The target was a putative restriction endonuclease domain-containing protein from Cyanophyceae.

Target sequence: MRSRTDSLSDLQEKMLEYRANGVRLGLLINPQAQQVEIYRVNQEVEILQSPTQINCDEVLSGFRLDLSKIWQ

Starting nanobody (VHH), numbered sequentially: QVQLQESGGGLVQAGGSLRLSCAASGGNLIIFLMGWFRQAPGKEREFVAASFEVNDTEYYADSVRGRFTISRDNAKNTVYLEMNSLKPEDTAVYYCAAIELKGGVLVIAPAEIFWGQGTQVTVSS

Predicted structure:
Amino acid sequence: MRSRTDSLSDLQEKMLEYRANGVRLGLLINPQAQQVEIYRVNQEVEILQSPTQINCDEVLSGFRLDLSKIWQ
Amino acid sequence: QVQLQESGGGLVQAGGSLRLSCAASGGNLIIFLMGWFRQAPGKEREFVAASFEVNDTEYYADSVRGRFTISRDNAKNTVYLEMNSLKPEDTAVYYCAAIELKGGVLVIAPAEIFWGQGTQVTVSS
Repeated sequence: MRSRTDSLSDLQEKMLEYRANGVRLGLLINPQAQQVEIYRVNQEVEILQSPTQINCDEVLSGFRLDLSKIWQ
Repeated sequence: QVQLQESGGGLVQAGGSLRLSCAASGGNLIIFLMGWFRQAPGKEREFVAASFEVNDTEYYADSVRGRFTISRDNAKNTVYLEMNSLKPEDTAVYYCAAIELKGGVLVIAPAEIFWGQGTQVTVSS
């Protein structure tokens, strides 16, 4: 288990490492901030505020995550 | 660190039922998402059903909605898949998946997903 004190910045740095290693899609979902950060190869990190749905297909084929229940 | 142990697969006739189980151990007790994926020969592993621990929210693939029910025993970090009205096209290796909550955040990326070993489900016509 990672420490509960692993910061958001530590996880963000890990996501950047995944992207640098060719991971096509990484998602960082923060319920407290109601934000999703999207990490894609050759793209700047995209930050969505309170999105209702995220397509996880590229990591988990067929999975579309409805986030409206998570925000609430 | 999280380890997943699946059971309950087998051979069943079309129209029959099976119940799969997946127990998680070794990780933090805060496993945010547990679910099931399946892979038929020559096909990509695909989503079947998932359950969030926090509010027991359930997700189903369209192909199984109404026939499969996911449920969760949070005290045991165990997820179940009750499969009813089984069809030959449900034949696949079924894999349990889990994603931990880290520092209050859910991370979805290939290296962050824990997978079980798979259990075979075969539905004869």

All structures and binding effects here were computed, and only experiments could confirm them.

## Design 1: L33R, F52W

L33R in CDR1 with F52W in CDR2 scored far below the starting nanobody, which remained the working design. Leu33 had rested against target Phe63, whereas arginine found no stable partner. Trp52 kept the contact with target Leu65 but lost Ile70. Either the charge or the larger ring may have suited this hydrophobic patch poorly.

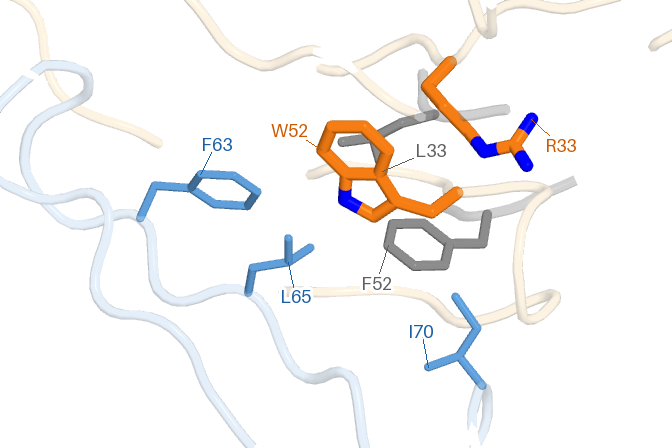
L33R and F52W near target Phe63, Leu65 and Ile70, with old side chains gray, new ones orange and target residues blue. Only one of the repeated predictions is pictured each time, with dashes for its possible hydrogen bonds; the text follows the consensus of the predictions, so the two can differ.

## Design 2: L106M, V107I

The CDR3 mutations L106M and V107I scored above the working design and were carried forward. Met106 preserved leucine's packing and backbone hydrogen bond with target Ile29. Val107 had touched target Met15, and isoleucine also reached Leu11 on the same helix. Binder Ile108 gained contacts with target Ile29 and Leu60. Fuller hydrophobic packing probably helped, though neither mutation was tested alone.

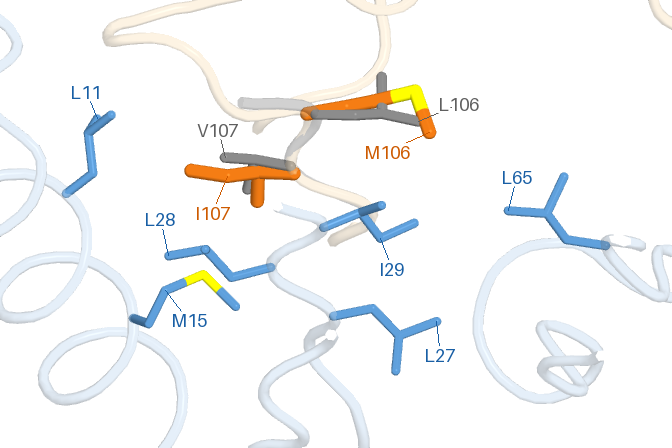
L106M and V107I beside target Leu11, Met15 and Ile29.

## Design 3: G104S, P110F

With G104S and P110F in CDR3, the binder scored far below the working design. Gly104 had grazed target Ile29, Asn30 and Pro31, while Pro110 had nestled against target Val23 and Val59. The variant could not be placed reliably, so its contacts were unknown. Replacing both glycine and proline may have disturbed the loop's shape.

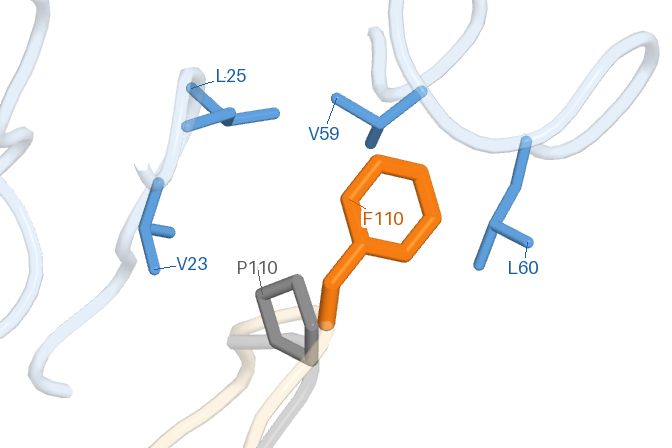
P110F with target Val23, Leu25, Val59 and Leu60.

## Design 4: A50D, I107V

Pairing A50D in CDR2 with the reversion I107V scored far below the working design. Ala50 had lain against target Phe63, which aspartate only skimmed, and Val107 held target Met15 but released Leu11. Binder Tyr59 also lost target Phe63, Leu65 and its hydrogen bond to Asp66. A carboxylate beside nonpolar residues was a plausible cost, inseparable here from the reversion.

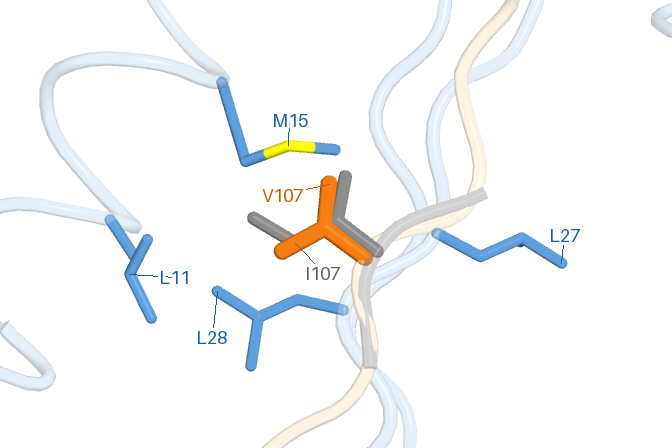
I107V beside target Leu11, Met15, Leu27 and Leu28.

## Design 5: K102I

K102I in CDR3 scored level with the working design and was not kept. Lys102 had touched target Leu11 while lying near the positive charge of target Lys14. Isoleucine removed that pairing of like charges and contacted target Asp6 and Leu11. The tie suggested that any repulsion had cost little.

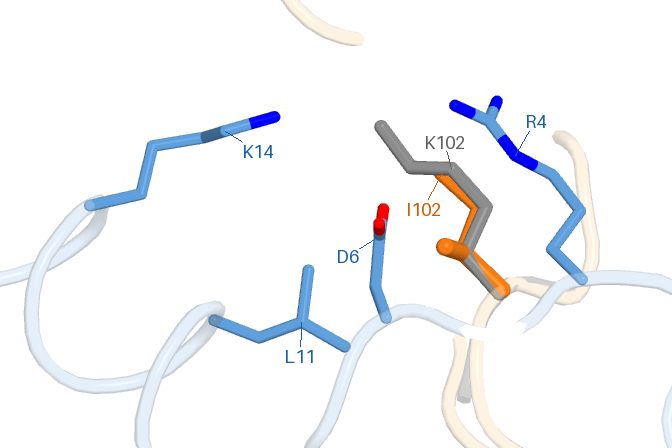
K102I among target Arg4, Asp6, Leu11 and Lys14.

## Design 6: N55F

The single CDR2 mutation N55F scored above the working design and was adopted. Asn55 had lacked a lasting contact in that design, but phenylalanine settled against target Pro31 and Ile70. Elsewhere, binder Ile107 gained target Leu28 and binder Phe52 lost target Leu65. The ring likely covered nonpolar surface that a small amide could not.

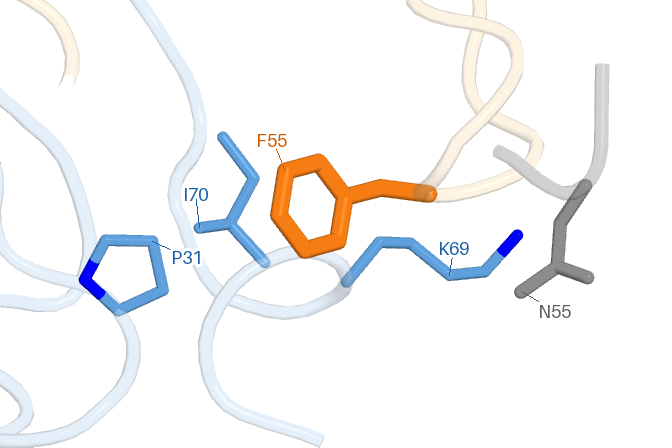
N55F near target Pro31, Lys69 and Ile70, with the old binder laid onto the new pose.

## Design 7: G103A, I113V

G103A and I113V, both in CDR3, scored about even with the working design, and neither was retained. Gly103 had brushed target Asp6, and alanine added only glancing contacts with Ser7, Leu8 and Leu11. Val113 met target Leu60 as isoleucine had, while binder Lys102 lost target Asp6. Little firm packing changed, consistent with the result.

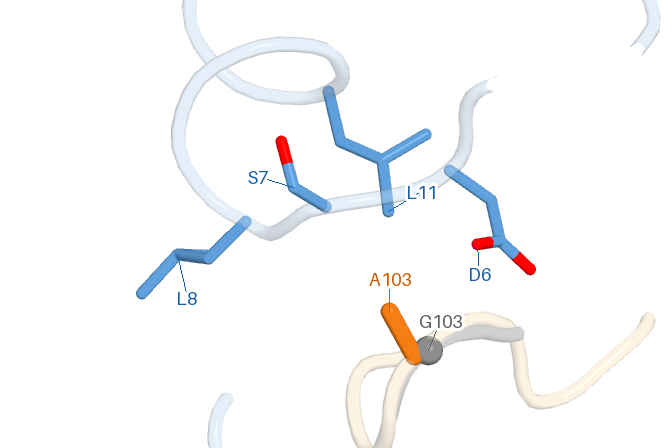
G103A beside target Asp6, Ser7, Leu8 and Leu11.

## Design 8: Y59G

Carrying Y59G in CDR2, the binder scored far below the working design. Tyr59 had lain across target Phe63, Leu65 and Asp66 and hydrogen-bonded to the Asp66 backbone. Glycine, lacking a side chain, kept none of this. The binder shifted, and its Phe52 left target Ile70. New contacts, including binder Leu33 with target Leu65, apparently could not compensate.

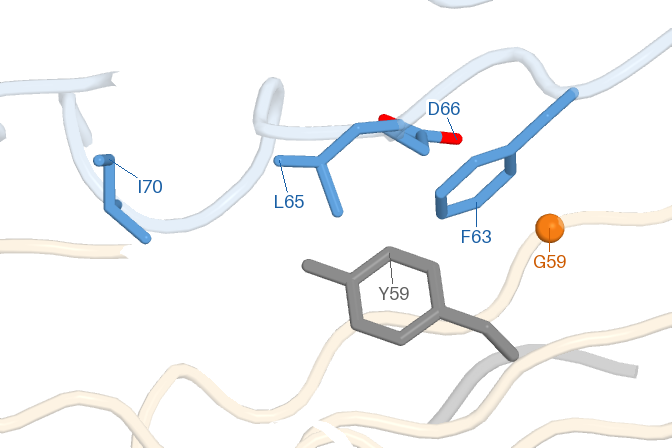
Y59G with target Phe63, Leu65, Asp66 and Ile70.

## Design 9: I108F, A109F

Together, I108F and A109F in CDR3 scored far below the working design. Ile108 had formed a backbone hydrogen bond with target Leu27 and fitted among Leu27, Ile29 and Val59. Phe108 touched target Leu25, Leu27, Cys56, Leu60 and Phe63, but the hydrogen bond was gone. Residue 109 traded target Tyr18 for Val23. The added bulk may have pried the loop from the target strand.

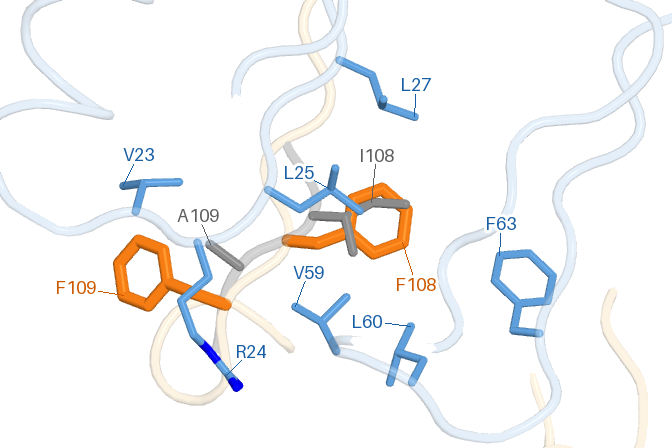
I108F and A109F near target Val23, Leu27 and Phe63, with the old binder laid onto the new pose.

## Design 10: I113V

On its own, I113V scored on a par with the working design and was left out. Both side chains leaned on target Leu60, so isoleucine's extra carbon appeared dispensable, in agreement with design 7.

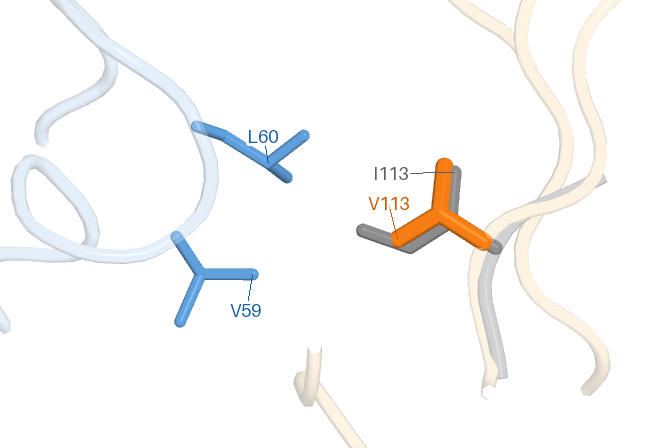
I113V beside target Val59 and Leu60.

## Design 11: L101F, E112N

The CDR3 pair L101F and E112N scored below the working design. Leu101 had only grazed target Pro31, and phenylalanine engaged Ile29 as the binder shifted. Glu112 had made a salt bridge with target Lys14 and a hydrogen bond with Tyr18, but the shorter, neutral asparagine held neither. Losing these polar links was a likely cost, although Phe101 could have contributed.

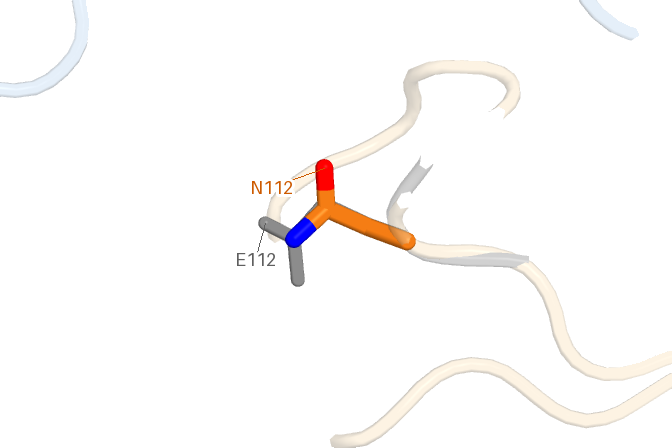
E112N, with the old binder laid onto the new pose and no target residue close enough to draw.

## Design 12: F55W

F55W scored roughly level with the working design, so phenylalanine stayed. Tryptophan retained target Pro31 and Ile70 and added Ile29, while binder Asp56 formed a salt bridge with target Lys69. However, binder Leu33, Phe52 and Met106 lost their packing against target Phe63, Ile70 and Ile29, respectively. The gains and losses may have cancelled.

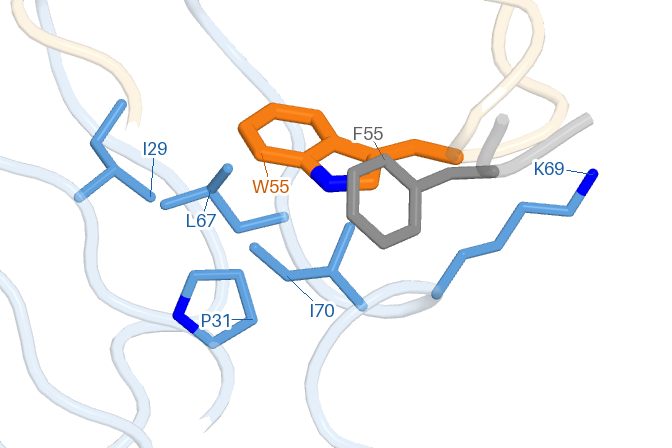
F55W with target Ile29, Pro31, Lys69 and Ile70.

## Design 13: I99D, I107G

Combining I99D and I107G in CDR3 gave a design that scored far below the working one. Ile99 had lightly touched target Leu60, and Ile107 had bridged target Leu11, Met15 and Leu28. No dependable pose emerged. Removing that hydrophobic bridge or placing a charge near target Leu60 could each have been responsible.

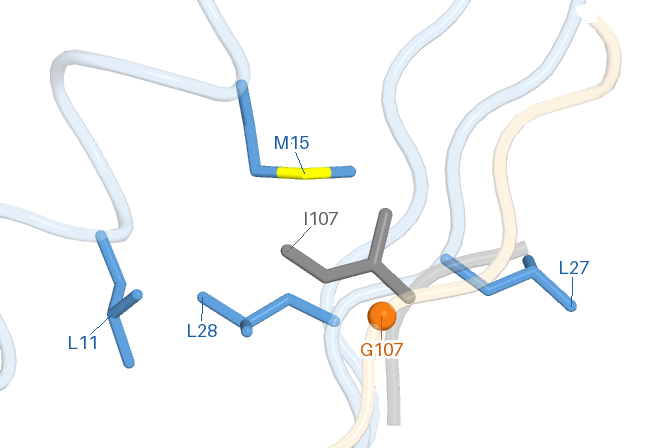
I107G among target Leu11, Met15, Leu27 and Leu28.

## Design 14: F55I, Y59P

F55I with Y59P scored far below the working design. Ile55 kept target Ile70 but no longer reached Pro31. Pro59 only skimmed target Phe63, giving up tyrosine's packing and its hydrogen bond to target Asp66. Design 8 suggested that losing tyrosine could explain much of the drop, but the two effects were not separated.

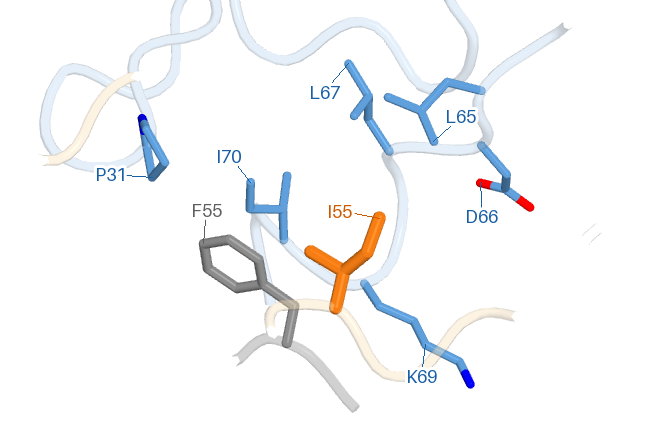
F55I near target Pro31, Lys69 and Ile70.

## Design 15: F55M

With F55M, the binder scored below the working design. Methionine still touched target Pro31 and Ile70, so the local contacts did not explain the decline. Further away, binder Ile107 lost target Leu28, while binder Glu44 and Ala50 gained packing. A flat, rigid ring may suit this site better than a flexible chain, which would also fit the tolerance of tryptophan.

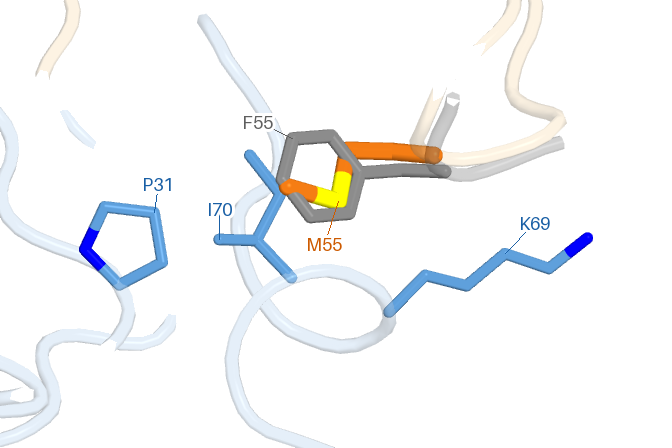
F55M beside target Pro31, Lys69 and Ile70.

## Design 16: Y59K, I99Q

Y59K and I99Q jointly scored far below the working design. They replaced tyrosine's ring along target Phe63, Leu65 and Asp66 with a charged chain, and put an amide where isoleucine had brushed target Leu60. The pose was too uncertain to interpret, but the result matched the other designs lacking Tyr59.

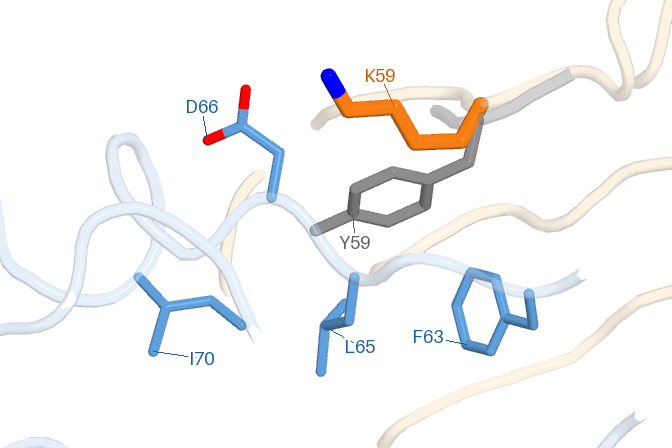
Y59K near target Phe63, Leu65 and Asp66, with the variant laid onto the earlier design's pose.

## Design 17: V105A

V105A in CDR3 scored about the same as the working design and was not adopted. Valine had sat against target Leu28 and Asn30, where alanine made only faint contact. Binder Met106 and Ile107 lost packing against target Ile29 and Leu28, respectively, though Ile107 gained target Lys14. Valine's bulk seemed to matter little.

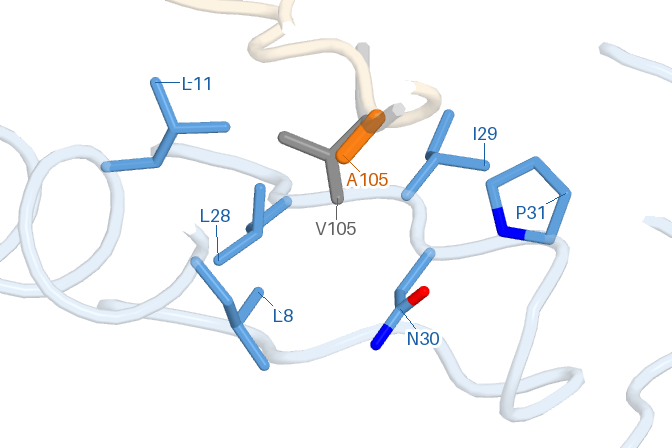
V105A with target Leu28, Ile29, Asn30 and Pro31.

## Final design

Design 6, carrying N55F, L106M and V107I, was the best overall. It scored far above the starting nanobody and had a confidently predicted interface.

Final sequence: QVQLQESGGGLVQAGGSLRLSCAASGGNLIIFLMGWFRQAPGKEREFVAASFEVFDTEYYADSVRGRFTISRDNAKNTVYLEMNSLKPEDTAVYYCAAIELKGGVMIIAPAEIFWGQGTQVTVSS

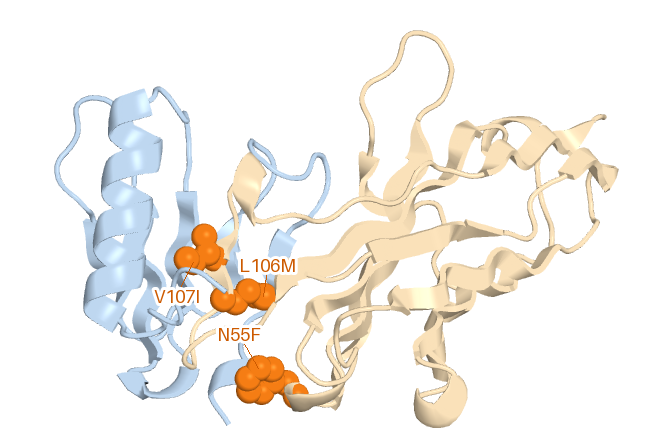
The final complex, with the target pale blue, the binder pale orange and side chains differing from the start as orange spheres.

## What the target wanted

In CDR2, the predictions favored aromatic side chains: tyrosine at 59, lying along target Phe63 and Leu65 and bonding to the Asp66 backbone, and phenylalanine or tryptophan at 55, against target Pro31 and Ile70.

In CDR3, they favored Met106 together with Ile107, the latter facing target Leu11 and Met15. The best model kept backbone hydrogen bonds from binder residues 106 and 108 to target Ile29 and Leu27, with isoleucine at 108, alanine at 109 and glutamate at 112 reaching target Lys14 and Tyr18. Framework Phe37, Phe47 and Trp115 covered the target loop from Leu60 to Phe63 but were never varied. Binder positions 102, 103, 105 and 113 tolerated the substitutions tried.

The clearest thing to avoid for predicted binding was removing the ring at 59 or, less severely, at 55. On evidence from paired mutations only, the predictions also disfavored charges beside the target's hydrophobic surface (binder 33, 50 and 99), bulky rings at 108 to 110, glycine at 107 and loss of the acid at 112.